Target, an XRE family transcriptional regulator (possibly just one domain of it): MSEPAPSLDLHLKVRTAFVGKGTSLRGWCMENGVPPQNARDVLIGRWNGPKGQALRRRLLKAAGLSASA

Starting binder, a nanobody (VHH): QVQLQESGGGLVQPGGSLRLSCAASGRTFSIYAGSWFRQAPGKEREFVAVALWLLGKTFYADSVQGRFTVSRDDAKNTVYLQMNSLKPEDTAVYYCAIIRLVSDDSLGQYWGQGTQVTVSA

In silico complex, binder last:
Amino acid sequence: MSEPAPSLDLHLKVRTAFVGKGTSLRGWCMENGVPPQNARDVLIGRWNGPKGQALRRRLLKAAGLSASA
Amino acid sequence: QVQLQESGGGLVQPGGSLRLSCAASGRTFSIYAGSWFRQAPGKEREFVAVALWLLGKTFYADSVQGRFTVSRDDAKNTVYLQMNSLKPEDTAVYYCAIIRLVSDDSLGQYWGQGTQVTVSA
Repeated sequence: MSEPAPSLDLHLKVRTAFVGKGTSLRGWCMENGVPPQNARDVLIGRWNGPKGQALRRRLLKAAGLSASA
Repeated sequence: QVQLQESGGGLVQPGGSLRLSCAASGRTFSIYAGSWFRQAPGKEREFVAVALWLLGKTFYADSVQGRFTVSRDDAKNTVYLQMNSLKPEDTAVYYCAIIRLVSDDSLGQYWGQGTQVTVSA
């Protein structure tokens, strides 16, 4: 399983993935009870504790970016 | 400032093929994703396909899997939808959407006007 590093580039990739599928990162966040600032912070690395890392993995999976088994 | 021109639609017999084009006019810019949607009369617009070029991934609706292919020509800022083995159920107005970076923190999604595809004996 590949774990991409947090960055502005990762944030861009995740946003692009959601919009390309007909939704948005913000839309996903609102539907899933996640503050959009928290999603941004974990993707860019401003929040990187254990709960932040778990949220980042959840976002990557939802976006289709995690390595799938 | 982005204008999309869809083309390639028309009338075709079942089993036939069409290639739709979606050309983005204006200056060169980064296209991160290209999507195709369709809307049949009396139905909601539905997802057909997306190519996520930042990810190197392409996804298709189950109903078109194996028959449709999305591609692009980077030099022409053009997205294509190759439609093979067409069925009457594929009859719809087909819409192209592209995604590009508008600012550091925002993406823009731009839609074409649609092109009619009719599959009829």

The target site comprises Leu8, Asp9, Leu12, Lys13, Arg15, Thr16, Ala17, Val19, Gly20, Lys21, Arg40 and Ala63 in helices, and Gly22, Gly64, Leu65 and Ser66 in loops. Numbering is sequential along each chain and follows no antibody scheme. All structures and binding outcomes here are computed, not measured.

Each step makes replacements in the current lead, the best design so far, and is compared with it. The first lead is the starting nanobody, which has no reliable pose on the target.

Problem 1. What happens when the binder receives Leu101Ile and Leu107Ile, both in CDR3?

Solution. The pair is predicted to weaken binding and is dropped. Isoleucine is as hydrophobic as leucine but branches closer to the backbone. Neither design docks convincingly, so contacts cannot explain the loss.

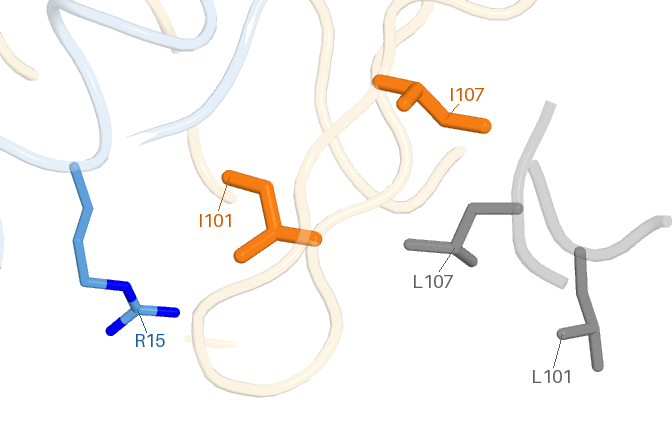
Leu101Ile and Leu107Ile near target Arg15, with the old binder laid onto the new pose (old side chains gray, new ones orange, target residues blue). Each close-up shows one of several predicted models, with close polar atoms joined by dashes; only those that persist from model to model count as bonds in the text.

Problem 2. How does the binder fare with Tyr32Phe in CDR1 and Phe59Trp in CDR2?

Solution. Predicted binding weakens, and the lead stays. One replacement removes a hydroxyl and the other enlarges a ring, but with no trustworthy pose before or after, the cause is unknown.

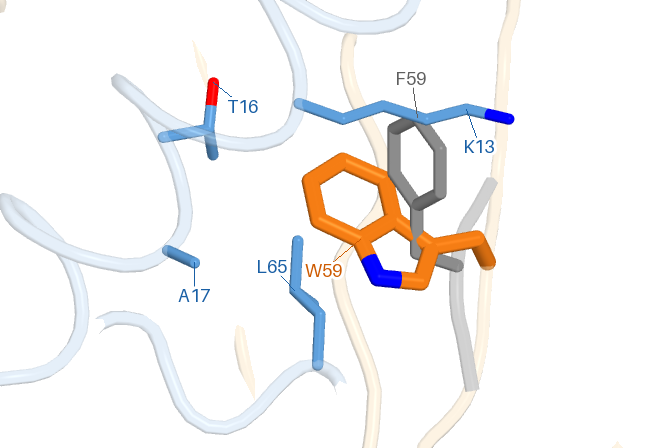
Phe59Trp with target Lys13, Thr16, Ala17 and Leu65, the old binder overlaid on the new pose.

Problem 3. What does Leu55Thr do in CDR2?

Solution. It leaves predicted binding about the same and is not kept. The earlier pose is uncertain, and the smaller, more polar threonine makes no lasting contact with the target.

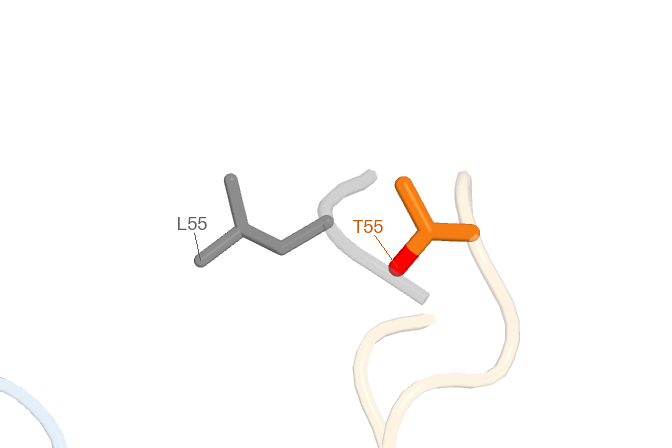
Leu55Thr, the old binder overlaid on the new pose, with no target residue close enough to draw.

Problem 4. What follows from Phe29Ser in CDR1?

Solution. This replacement is predicted to strengthen binding and gives a new lead, whose pose is clear enough to read. Ser29 has no consistent target contact, so the benefit is presumably indirect, perhaps through a change in how CDR1 sits without the bulky ring.

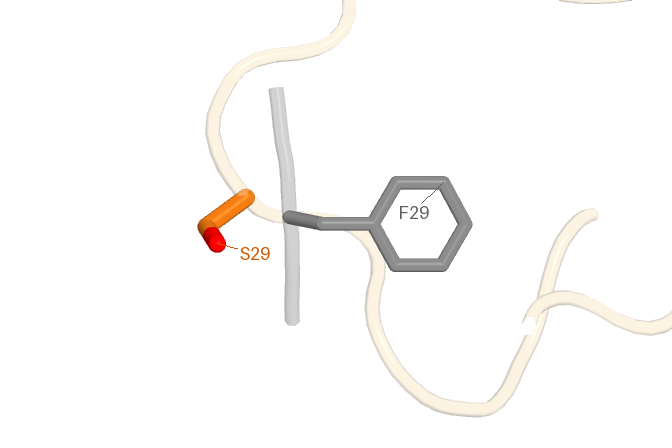
Phe29Ser, with no target residue near enough to show.

Problem 5. With Ser29 in place, what is the effect of Leu107Ala in CDR3?

Solution. It is predicted to weaken binding greatly and is discarded. Leu107 rests against target Leu12, Arg15 and Thr16; with alanine, no dependable pose remains. A lone methyl group probably cannot cover that stretch of helix.

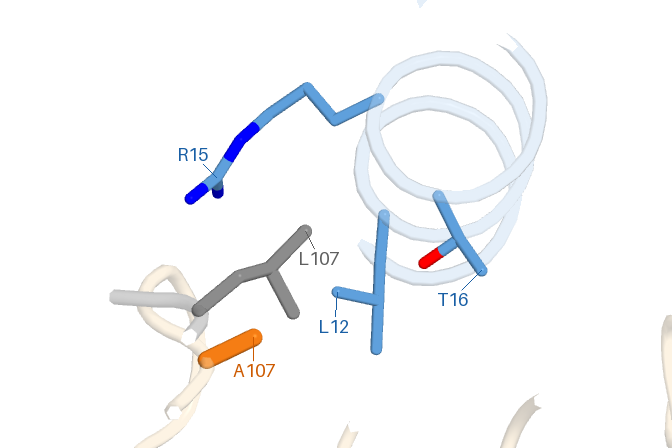
Leu107Ala beside target Leu12, Arg15 and Thr16.

Problem 6. How does Leu107Met compare with the current lead?

Solution. Modelled binding is weaker, so leucine stays. Methionine is hydrophobic and similar in size, yet the pose that sets Leu107 on target Leu12, Arg15 and Thr16 becomes uncertain. Leucine's branched shape may matter as well as its greasiness.

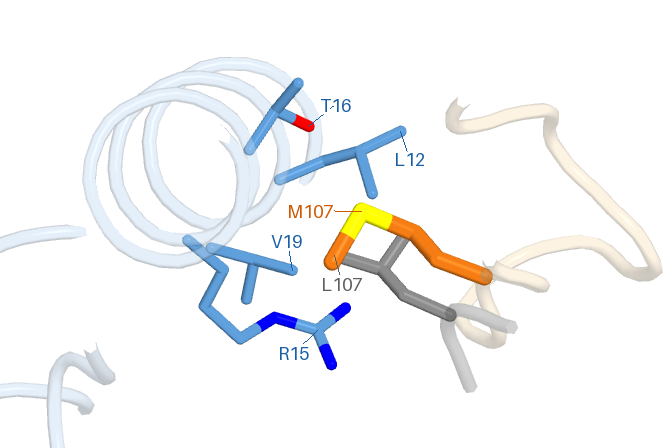
Leu107Met beside target Leu12, Arg15, Thr16 and Val19.

Problem 7. What comes of Leu54Phe in CDR2?

Solution. Binding is predicted to strengthen, and Phe54 joins the lead. Leucine lies against target Lys13 alone, whereas the ring also reaches Thr16 and Leu65, suggesting that a broad nonpolar face fits here. Binder Tyr32 gains a hydrogen bond to target Asp9, and binder Lys57 gains one to the backbone of target Ser66. The improvement comes despite binder Leu55 leaving Lys13 and binder Asp105 losing its salt bridge with target Arg40.

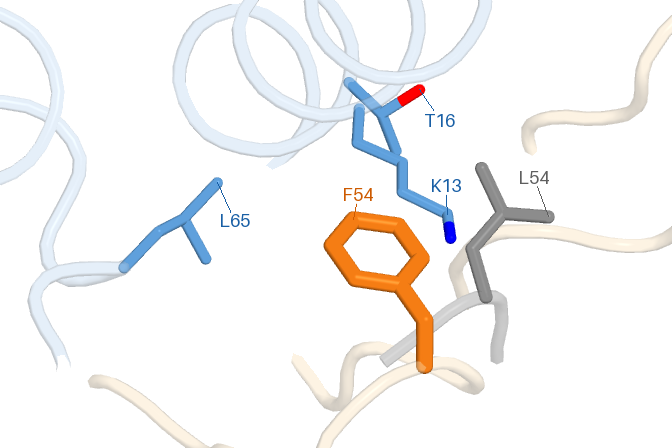
Leu54Phe with target Lys13, Thr16 and Leu65.

Problem 8. How does the new lead respond to Ser35Phe in CDR1?

Solution. Predicted binding weakens sharply, and the replacement is rejected. Ser35 just grazes target Gly20, and with phenylalanine the binder has no settled pose. The ring probably needs more room than this spot offers.

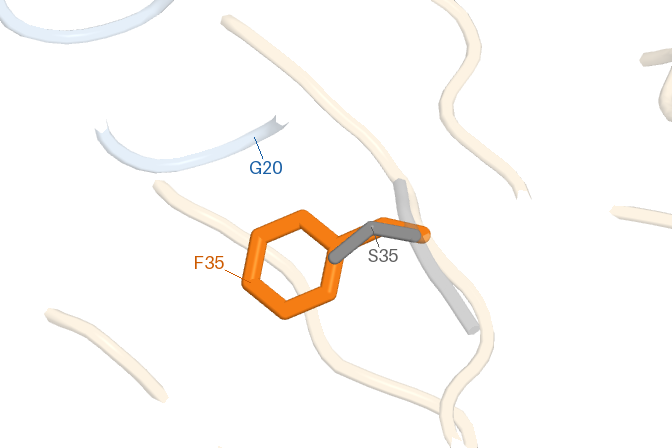
Ser35Phe near target Gly20.

Problem 9. What about Ser35Arg in CDR1 together with Phe59Tyr in CDR2?

Solution. The combination is predicted to weaken binding severely and is set aside. In the lead, Ser35 brushes target Gly20 and Phe59 lies on target Lys21 and Gly64; the variant has no credible pose. Crowding by arginine would fit step 8, but the two effects cannot be separated.

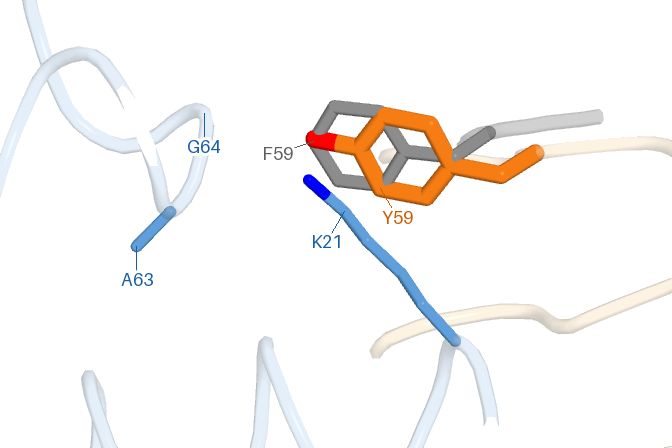
Phe59Tyr with target Lys21, Ala63 and Gly64.

Problem 10. What does Gly56Asp do in CDR2?

Solution. Predicted binding hardly moves, and the lead keeps glycine. Neither residue stays in touch with the target, so the added negative charge apparently finds no partner.

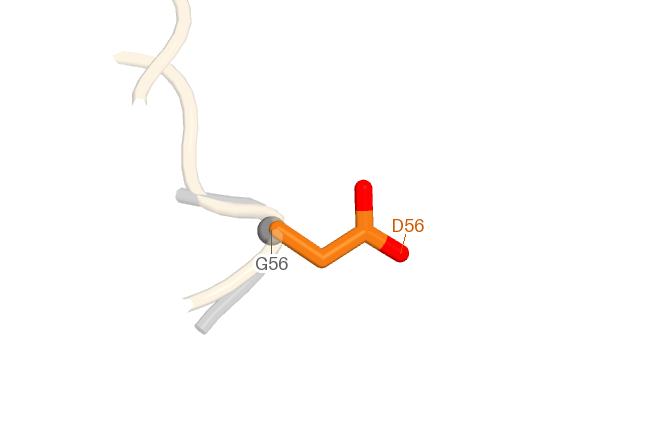
Gly56Asp, with no target residue within drawing range.

Problem 11. What results from pairing Asp105Leu with Leu107Ala in CDR3?

Solution. Together they are predicted to weaken binding, and neither is kept. Binder position 105 trades a backbone hydrogen bond to target Arg15 for packing on Leu8. Ala107 only skims target Leu12, where leucine covers Leu12, Arg15 and Thr16. Binder Tyr32 gains contact with target Lys13, but the new packing seems not to repay the losses.

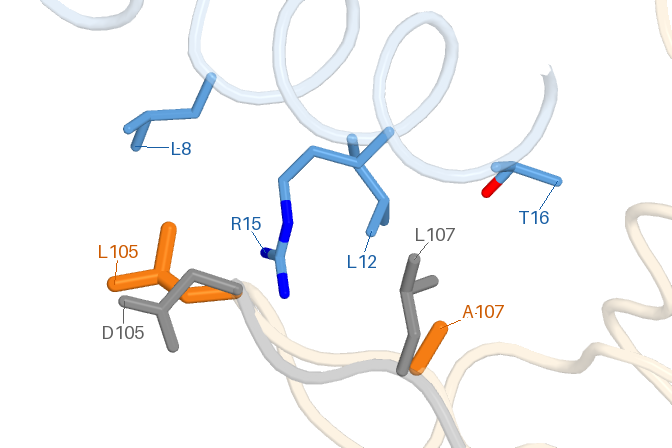
Asp105Leu and Leu107Ala with target Leu8, Leu12, Arg15 and Thr16.

Problem 12. How do Val50Asn and Phe54Gln, both in CDR2, affect the design?

Solution. The prediction is weaker binding, so the lead stands. Asn50 sits on target Gly20 as valine does, but Gln54 scarcely reaches Lys13 and gives up Thr16 and Leu65. The hydrogen bonds gained in step 7 disappear, although binder Leu52, Leu55 and Lys57 now lean on target Thr16, Lys13 and Leu65, respectively. Losing the ring is a plausible cause, though Asn50 may contribute.

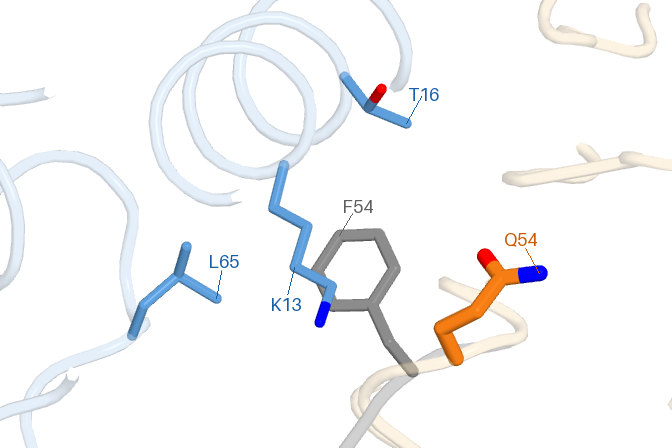
Phe54Gln with target Lys13, Thr16 and Leu65.

Problem 13. What happens with Leu101Val and Asp104Ser in CDR3?

Solution. The pair is predicted to strengthen binding, and both enter the lead. Val101 keeps leucine's contact with target Leu12, and Ser104, like aspartate, lightly touches Leu8 and Leu12. Binder Tyr32 gains packing on target Lys13. Removing a charge beside these leucines may help, as may a more compact residue at 101, but the contacts do not say which.

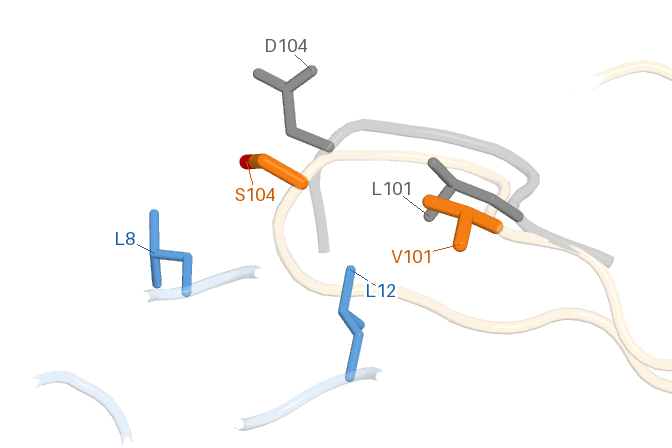
Leu101Val and Asp104Ser near target Leu8 and Leu12.

Problem 14. How does this lead take Phe59Tyr in CDR2 with Leu107Gln in CDR3?

Solution. A large weakening of binding is predicted, and both are dropped. Beforehand, Phe59 contacts target Lys21 and Gly64, and Leu107 contacts target Leu12 and Arg15; afterward, the pose is unreliable. Both replacements put polar groups where nonpolar side chains pack, and either could be responsible.

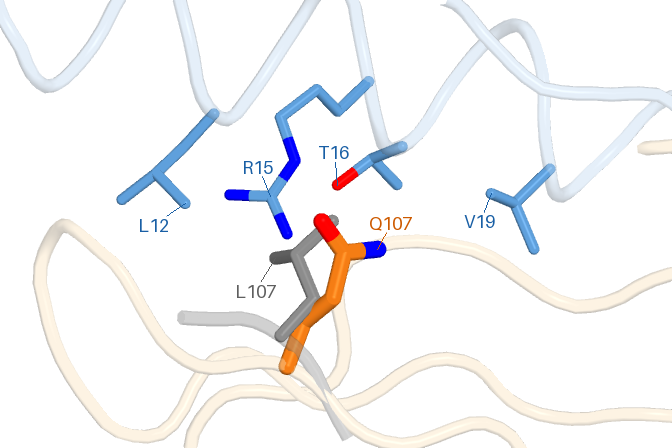
Leu107Gln with target Leu12, Arg15, Thr16 and Val19.

Problem 15. What does Leu55Thr in CDR2 do in the current lead?

Solution. Predicted binding is essentially unchanged, and leucine stays. Leu55 now rests on target Leu65, which threonine only brushes, so that contact appears to contribute little.

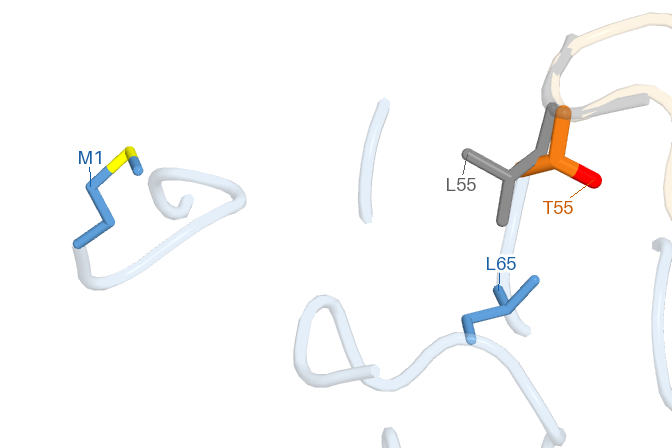
Leu55Thr with target Met1 and Leu65.

Problem 16. What is the effect of Leu107Gln alone?

Solution. It is predicted to weaken binding and is not adopted. Glutamine keeps contact with target Arg15 and adds a hydrogen bond to Thr16, but loses Leu12. The hydrophobic contact seems worth more than the new bond. The loss is milder than in step 14, suggesting that Phe59Tyr adds harm there.

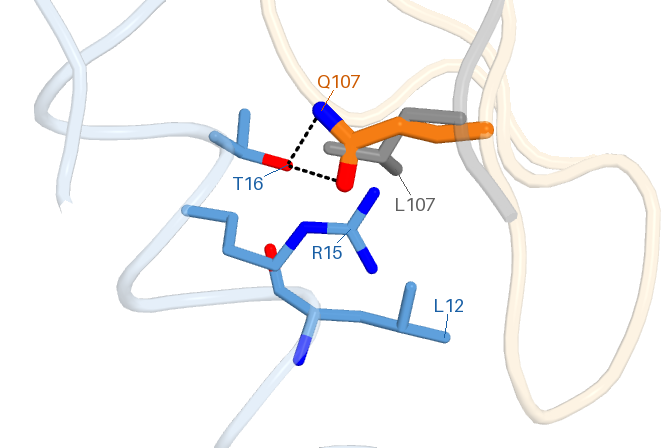
Leu107Gln beside target Leu12, Arg15 and Thr16.

Problem 17. How does Gly56Asp in CDR2 fare in the current lead?

Solution. It makes little difference to predicted binding and is left out. Neither glycine nor aspartate holds a target contact. Binder Leu52 slips off target Ala17 and binder Leu55 off target Leu65, without evident cost.

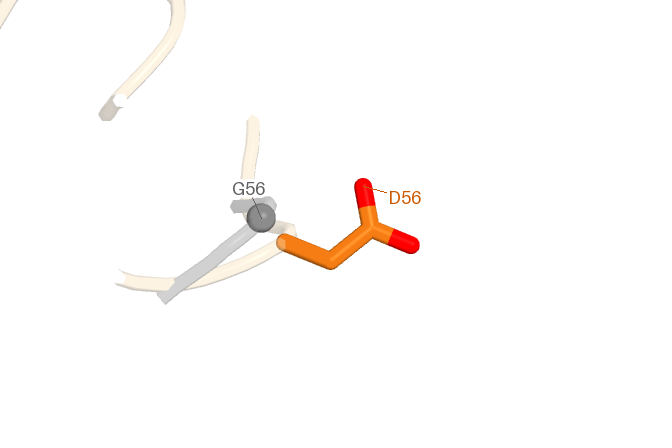
Gly56Asp, with no target residue close enough to appear.

Problem 18. What follows from Ser106Ala in CDR3?

Solution. Modelled binding holds about level, and the lead is unchanged. Both residues only graze target Leu12 and Arg15, so the serine hydroxyl seems dispensable.

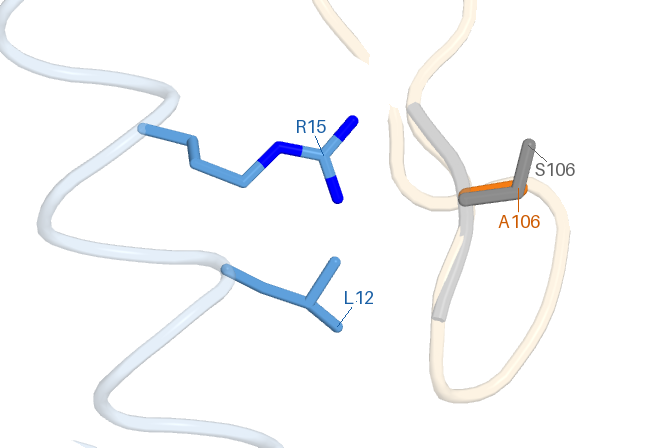
Ser106Ala near target Leu12 and Arg15.

Problem 19. What does Leu52Asn do in CDR2?

Solution. It is predicted to weaken binding greatly and is rejected. Leucine sits against target Ala17, while asparagine makes only glancing contact with Thr16 and Ala17. Binder Tyr32 also loses its hydrogen bond to target Asp9, and binder Phe54 leaves target Leu65. A polar amide probably suits this nonpolar spot poorly and unsettles its neighbours.

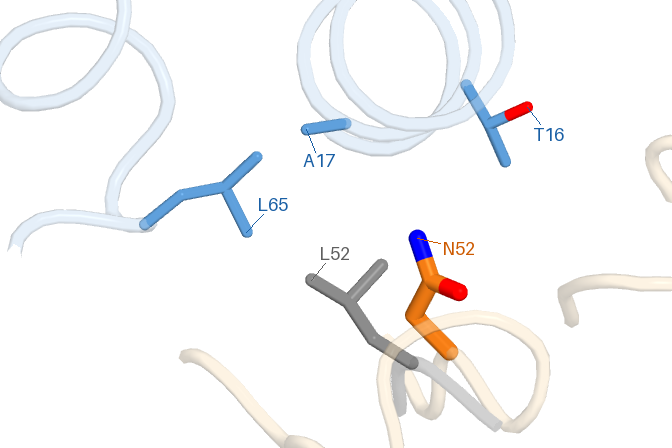
Leu52Asn with target Thr16, Ala17 and Leu65.

The best design overall is the lead from step 13, carrying Phe29Ser, Leu54Phe, Leu101Val and Asp104Ser. It is predicted to bind far more strongly than the start, with moderate confidence in the modelled interface.

Its sequence: QVQLQESGGGLVQPGGSLRLSCAASGRTSSIYAGSWFRQAPGKEREFVAVALWFLGKTFYADSVQGRFTVSRDDAKNTVYLQMNSLKPEDTAVYYCAIIRVVSSDSLGQYWGQGTQVTVSA

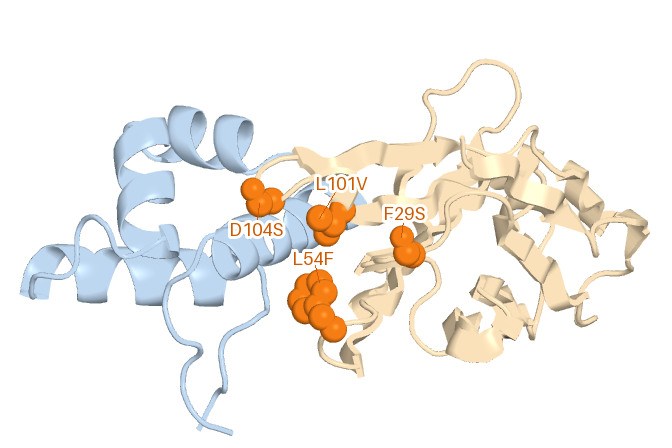
The whole final complex, target pale blue and binder pale orange, with side chains that differ from the start as orange spheres.

The predictions favor a largely hydrophobic binder surface along the target helix from Leu12 to Gly20. They most clearly prefer leucine at binder 107, against target Leu12 and Arg15; leucine at 52, against Ala17; and phenylalanine at 54, across Lys13, Thr16 and Leu65.

Binder Val101, Ile99 and Val50 extend this cover over target Leu12, Thr16, Val19 and Gly20. Binder Phe59 and the framework's Phe37 and Phe47 gather around target Lys21. Hydrogen bonds complete the interface, from binder Tyr32 to target Asp9, from binder Lys57 to the backbone of target Gly64 and Ser66, and from the backbone of binder Asp105 to target Arg15. Several of these residues are never varied alone, so their importance is inferred from the pose.

Elsewhere in the binder, the predictions favor serine at 29 and the Val101 and Ser104 pair, and tolerate the replacements tried at 55, 56 and 106. They argue against bulk at 35, a polar amide at 52, a smaller, more polar or differently shaped residue at 107 and, less certainly, glutamine at 54 or tyrosine at 59.